# Editing a nanobody against endoribonuclease YbeY

The target is endoribonuclease YbeY from an Actinomycetes bacterium: MTVELVNRSGALIPENEIVSLIDFGIGYMELNPECEISMSFVDVQEMEELHIKWMQEDGPTDVLSFPMDMPEKKGDVVTLGDIVISPAVAAKQALDAGHSTEHEMYILVTHGLLHILGYDHADKDEEKIMFALQEKIVEEWKNK

The starting nanobody, numbered sequentially like the target, is: EVQLVESGGGLVQAGGSLRLSCVASGIDISGQSLAWYRQPPGNERDWVATIPPRVTFYADSVKGRFTVSRDNAKNTLYLQMNSLEPEDTATYYCWDYRRKIWGQGTLVTVSS

Predicted starting complex, target first:
Amino acid sequence: MTVELVNRSGALIPENEIVSLIDFGIGYMELNPECEISMSFVDVQEMEELHIKWMQEDGPTDVLSFPMDMPEKKGDVVTLGDIVISPAVAAKQALDAGHSTEHEMYILVTHGLLHILGYDHADKDEEKIMFALQEKIVEEWKNK
Amino acid sequence: EVQLVESGGGLVQAGGSLRLSCVASGIDISGQSLAWYRQPPGNERDWVATIPPRVTFYADSVKGRFTVSRDNAKNTLYLQMNSLEPEDTATYYCWDYRRKIWGQGTLVTVSS
């Protein structure tokens, strides 16, 4: 098992689907399937504390990513990093976007993975690429 | 330790073709997300193409004319440029997303 998942949020989350999605994403990006990633689902208060502590920014956010290692050679097994998600913020964003909370969480999980792999959205080209790639991964995962 | 080295640039007539190479050392390009960028003289760097392992994204200005490919055995990323236009004149750079590194660039000049 390449994904360690901890839910401290108090919300119901689709844990099996999220583990399946991260495993799919690791394979889609042609990383060793034994590479490890940690997932934490937290409440709004804990997300606010982490956001301040690690990003020096106030208020909750939807996802935080903490990159660790990246493979240098084909087949390397590494710990890729940690992803922290607020299901409450995800639910609010899903409502605004007009889709289910589960779909929003799939997007955020994949978004966190891509951040760990070095994708960013600091300018419009980076944003376009990152969002197109995350949509592609979620779509292909759903249709597998 | 990780290096990207571009080559294959040169002078070409409008309508011509050119193939650029980006050779990586210190990493295997298999499983890496790489990109091509270009910097026209006196201008900012522009995105050309991004190559995650299973899919490729192209800037609208190059779709249908440029093709990216990889040769994992040679640890090399390629940019095939066809139907070149004078506005394609630029220094072309290879980019590694995770490590945030650039190659030195290779100059392409397209004359009318």

All structures and binding outcomes here are computed predictions, not measurements.

## CDR1 and its neighbours

What does D28R do in the binder's CDR1? Predicted binding is much weaker. Asp28 lies against target Lys73 and Lys74 and hydrogen-bonds to the backbone of Glu72 and Lys74, whereas the arginine variant cannot be placed reliably. A positive charge beside two lysines is a plausible cause. The starting design remains the parent, the best design so far, on which each new trial builds.

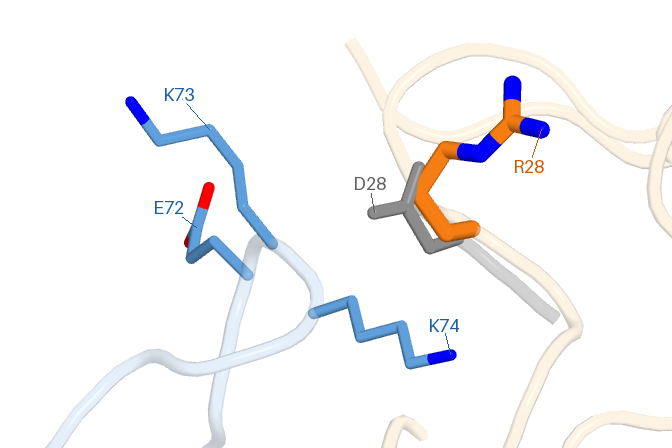
D28R beside target Glu72, Lys73 and Lys74, with the old side chain gray, the new one orange and target residues blue. Each close-up shows one of several predicted models, with close polar atoms joined by dashes; only those that persist from model to model count as bonds in the text.

How does S33Y, further along CDR1, fare? It weakens predicted binding. Ser33 touches and hydrogen-bonds to target Tyr119. Tyrosine keeps the packing and reaches target Ile129, but loses the bond. Binder Tyr97 and Lys100 also lose contacts with target Tyr119 and Gly118, respectively, suggesting that the ring displaces its neighbours.

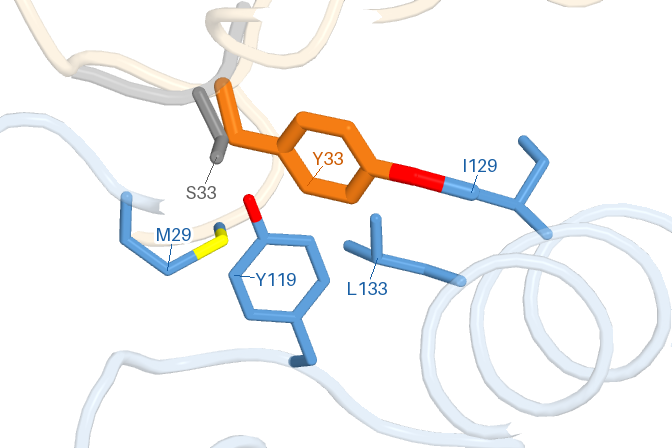
S33Y among target Met29, Tyr119, Ile129 and Leu133.

What happens when CDR1 takes I27R and S33F together? Predicted binding is weaker. Arg27 adds a salt bridge to target Glu72, which isoleucine only rests against, and Phe33 reaches beyond target Tyr119 to Met29, Leu114 and Leu133. However, binder Asp28 loses its backbone bond to target Glu72 and its contact with Lys73. The new contacts may come at the expense of the loop's fit.

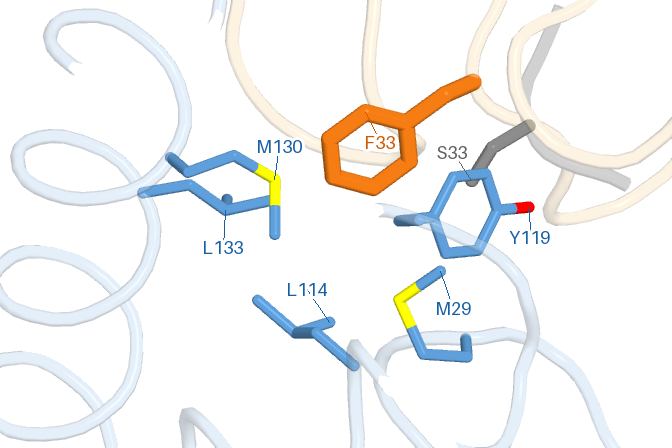
S33F with target Met29, Leu114, Tyr119, Met130 and Leu133.

What about S30P in CDR1 with F57I in CDR2? Predicted binding is stronger, and both edits enter the parent. Pro30 settles against target Lys74, which serine only grazes. Ile57 keeps phenylalanine's contact with target Leu133 but not Ala132, and binder framework Arg70 gains a salt bridge to target Glu30. Proline may steady CDR1, though neither edit is tested alone.

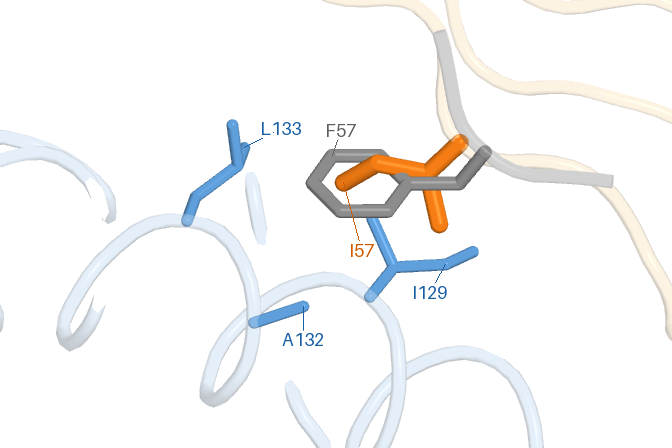
F57I beside target Ile129, Ala132 and Leu133.

## Across the binding loops

How does the parent respond to P52I in CDR2 and Y97L in CDR3? Binding is predicted to be far weaker. Pro52 normally sits on target Met29 and Leu133, and Tyr97 on target Gly118 and Tyr119. The variant has no dependable bound model. Both replacements are hydrophobic, so shape may matter at one or both sites.

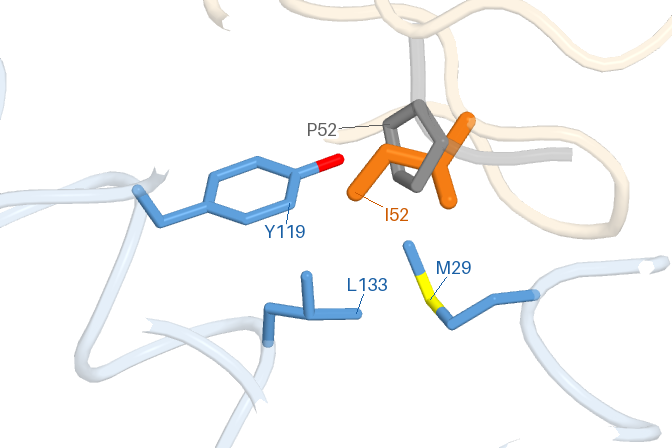
P52I with target Met29, Tyr119 and Leu133.

What follows from P30S and G31R in CDR1? Predicted binding becomes much weaker, and the binder's placement is uncertain. The pair removes the proline touching target Lys74 and puts a long side chain where Gly31 skims target Met29, Glu30 and Leu31. The starting design binds in the model with Ser30, so crowding by Arg31 is the likelier problem.

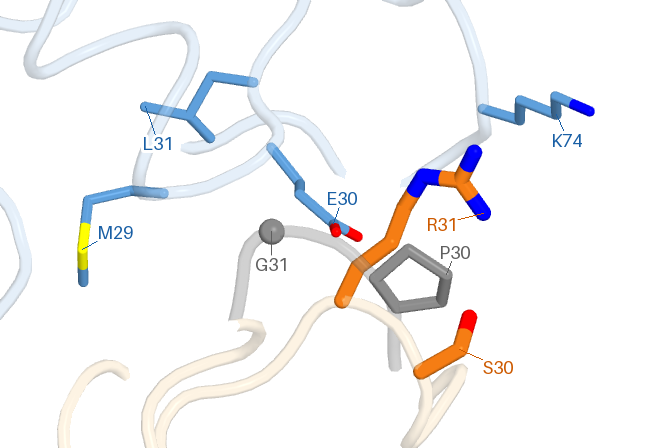
P30S and G31R near target Met29, Glu30, Leu31 and Lys74.

Where do P53N in CDR2 and R98G in CDR3 lead? They give stronger predicted binding and are carried forward. Asn53 keeps proline's contact with target Glu30 and hydrogen-bonds to the Met29 backbone. Gly98 gives up arginine's bonds to the backbone of target Met68 and Ile116, along with most of its packing. Meanwhile, binder Arg54 gains a salt bridge to target Glu140, and binder Lys100 bonds to the backbone of target Gly118. These gains may outweigh the losses, so glycine itself need not be helpful.

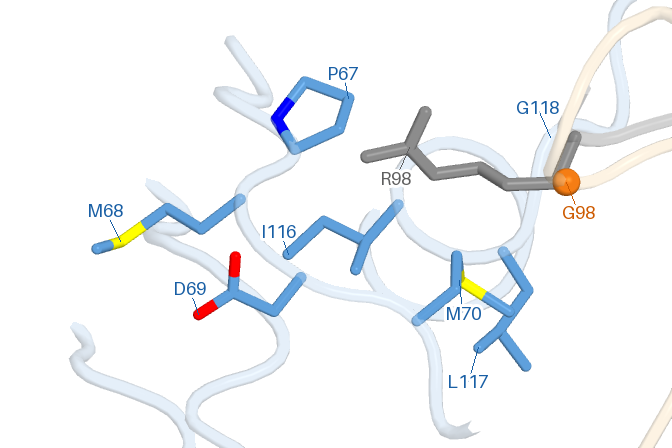
R98G beside target Pro67 to Met70 and Ile116 to Gly118.

What is the effect of I27P in CDR1 with G98S in CDR3? Predicted binding is far weaker. In the parent, Ile27 leans on target Glu72, while Gly98 makes little contact. Proline could distort the backbone next to binder Asp28, but no trustworthy complex emerges, and the edits cannot be separated.

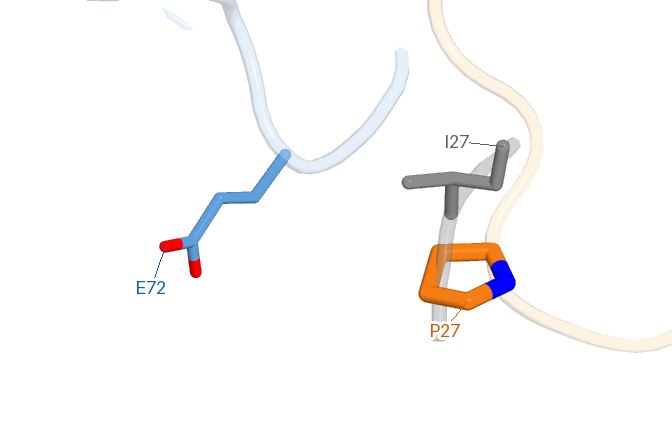
I27P beside target Glu72.

What does G98W do on its own in CDR3? It strengthens predicted binding and joins the parent. Where glycine hardly reaches the target, tryptophan covers Asp69, Met70, Leu117 and Gly118 and hydrogen-bonds to the Ile116 backbone. Binder Ser33 switches its bond from target Tyr119 to the Leu117 backbone, and binder Arg54 loses its salt bridge. The broad ring probably compensates by burying surface that glycine leaves open.

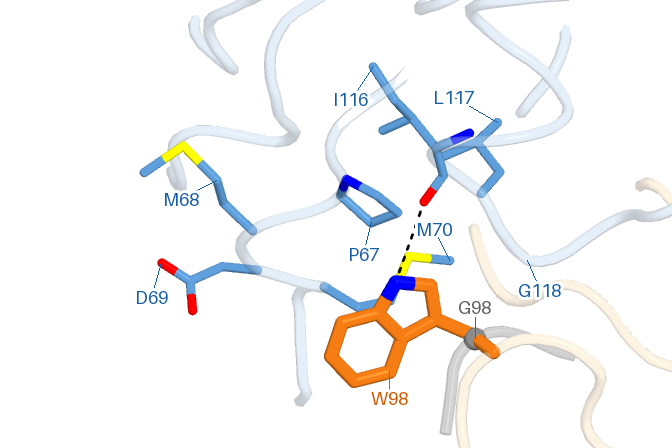
G98W with target Pro67 to Met70 and Ile116 to Gly118.

How do D28G in CDR1 and R99N in CDR3 fare together? The result is much weaker predicted binding, without a reliable bound structure. Both original residues hold the same target loop, Asp28 through the backbone of Glu72 and Lys74, and Arg99 through that of Pro71. Changing both probably loosens this grip.

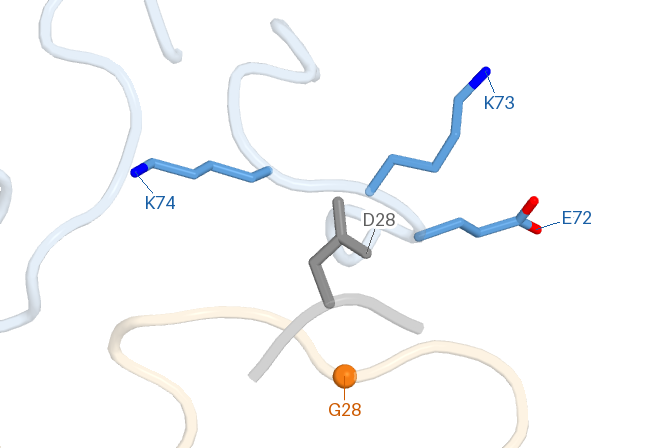
D28G beside target Glu72, Lys73 and Lys74.

What comes of the adjacent CDR3 edits Y97F and W98S? Predicted binding is much weaker. Phe97 retains tyrosine's packing on target Gly118 and Tyr119, but of tryptophan's target partners, Ser98 keeps only Met70. Binder Asp46 also comes near target Asp125, pairing like charges. Losing the tryptophan seems the main cost, although a role for the tyrosine hydroxyl is not excluded.

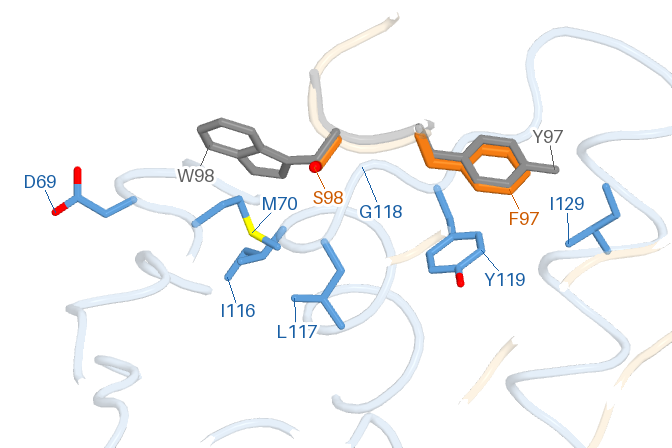
Y97F and W98S with target Asp69, Met70, Ile116 to Tyr119 and Ile129.

## Around CDR2

What if S33G in CDR1 accompanies P52R in CDR2? Binding is predicted to be far weaker, and no convincing arrangement is found. Glycine removes the serine side chain lying on target Tyr119. Arginine brings bulk and charge to proline's place against target Met29 and Leu133, a hydrophobic patch unlikely to welcome it.

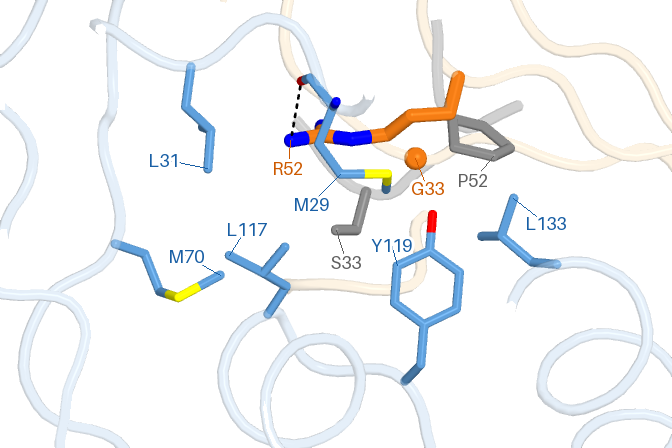
S33G and P52R among target Met29, Leu117, Tyr119 and Leu133.

Does R54I in CDR2 change anything? Yes, predicted binding is weaker. Arginine and isoleucine both rest on target Tyr28, so the contacts do not explain the difference. Longer-range attraction to target Glu140 is a possibility, although this parent has no salt bridge there.

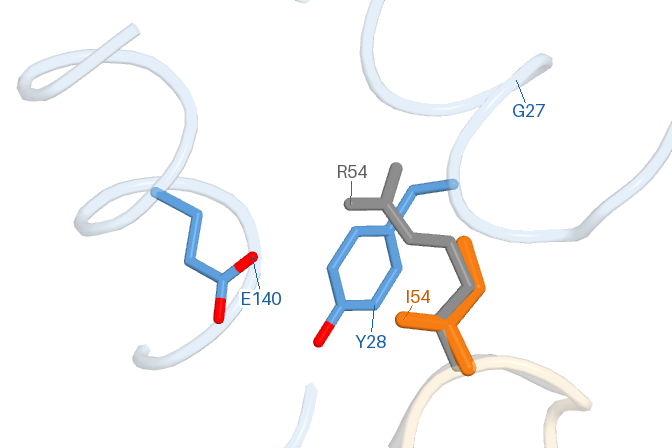
R54I near target Gly27, Tyr28 and Glu140.

And when R54I is paired with P52F in the same loop? Predicted binding is far weaker, and the new contacts cannot be established. Since R54I alone costs less, Phe52 appears to add to the damage. Its ring may not fit proline's space against target Met29 and Leu133, or CDR2 may need proline's rigidity.

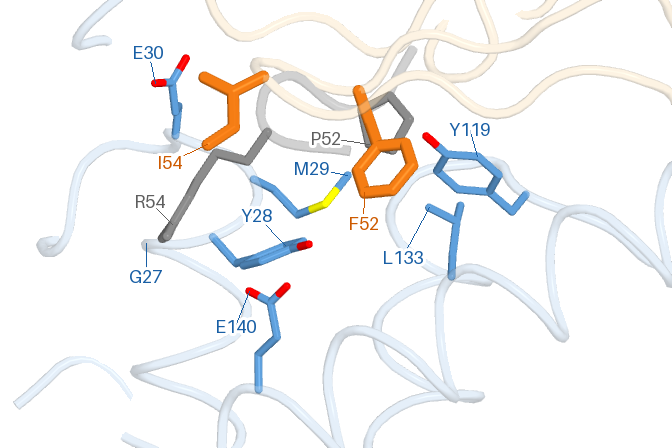
P52F and R54I with target Tyr28, Met29, Tyr119, Leu133 and Glu140.

## Along the target's loops and helices

What does R99S do in CDR3? It makes predicted binding much weaker and leaves the bound position unresolved. Arg99 hydrogen-bonds to the backbone of target Pro71, which serine is probably too short to reach. This single edit shows that a residue with little contact can still matter greatly in the model.

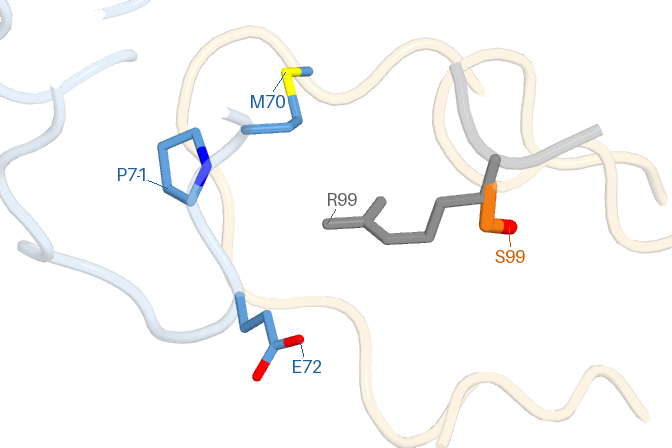
R99S laid onto the parent's pose, beside target Met70, Pro71 and Glu72.

How does CDR1 take G31P? Predicted binding is far weaker, with no well-defined complex. Gly31 only brushes target Met29, Glu30, Leu31 and Met70. As with arginine here, the likely explanation is either a lack of room or a backbone shape that glycine adopts most easily.

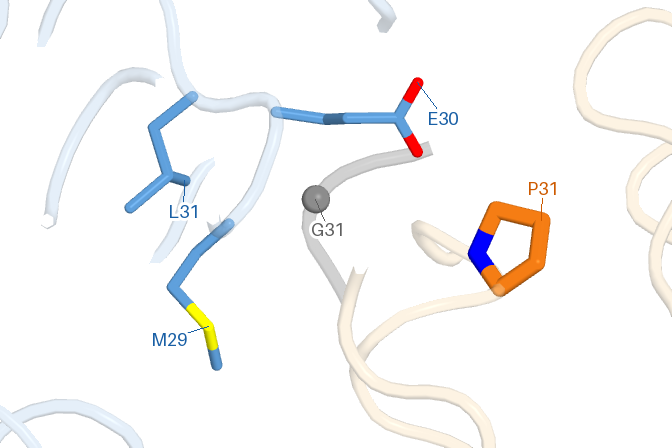
G31P laid onto the parent's pose, near target Met29, Glu30 and Leu31.

What results from G26S in CDR1 and I57S in CDR2? Much weaker binding is predicted, and the variant cannot be positioned with confidence. Gly26 lies at the fringe near target Glu72, while Ile57 in this parent sits on Ala132 and Leu133 of a target helix. A small polar serine would cover that surface poorly, though losing glycine's flexibility may also contribute.

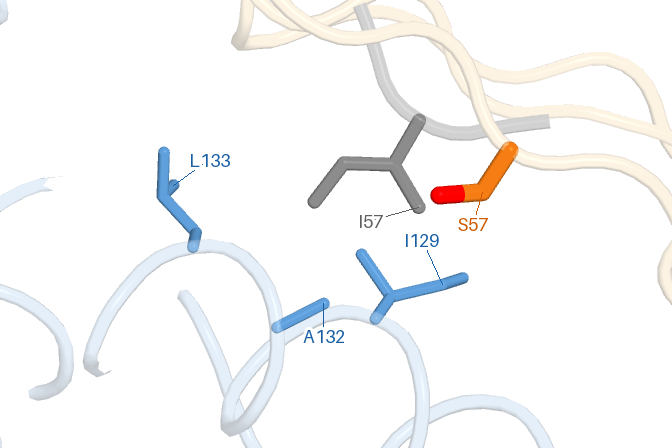
I57S beside target Ile129, Ala132 and Leu133.

How do G31K in CDR1 and W98I in CDR3 compare with the parent? Their predicted binding is far weaker, and no reliable model shows their contacts. Lysine may crowd glycine's place near target Glu30. Isoleucine lacks the flat ring and side-chain hydrogen-bond donor that tryptophan offers around target Ile116 to Gly118. Either edit could be responsible.

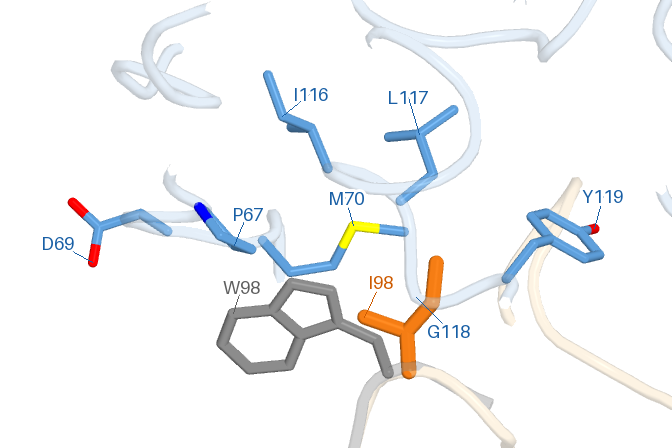
W98I laid onto the parent's pose, with target Asp69, Met70 and Ile116 to Tyr119.

## The whole interface

The best design carries S30P, P53N, F57I and R98W, the last by way of glycine. Its predicted binding is much stronger than the starting design's, and its interface is modelled with confidence.

Its sequence is: EVQLVESGGGLVQAGGSLRLSCVASGIDIPGQSLAWYRQPPGNERDWVATIPNRVTIYADSVKGRFTVSRDNAKNTLYLQMNSLEPEDTATYYCWDYWRKIWGQGTLVTVSS

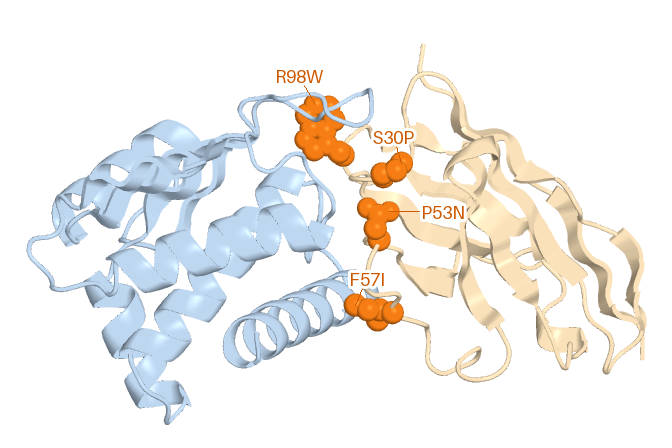
The final complex, with the target pale blue, the binder pale orange and side chains that differ from the start as orange spheres.

The predictions favor a binder that holds the backbone of the target's Pro71 to Lys74 loop through binder Asp28, Gln32 and Arg99. They favor a broad aromatic Trp98 against target Met70 and Leu117, and compact hydrophobic Pro52 and Ile57 around target Leu133. Small residues suit binder positions 31 and 33, with glycine at the first and a hydrogen-bonding serine at the second, and arginine is preferred to isoleucine at 54. Binder Pro30, Asn53 and Ile57 are supported only as members of paired edits.

The changes to avoid in the binder, by these predictions, are a positive charge at 28, replacing Gly31 or Pro52, aromatic rings at 33, and shortening Arg99. Added contacts appear to help only when the loops keep their fit to the target.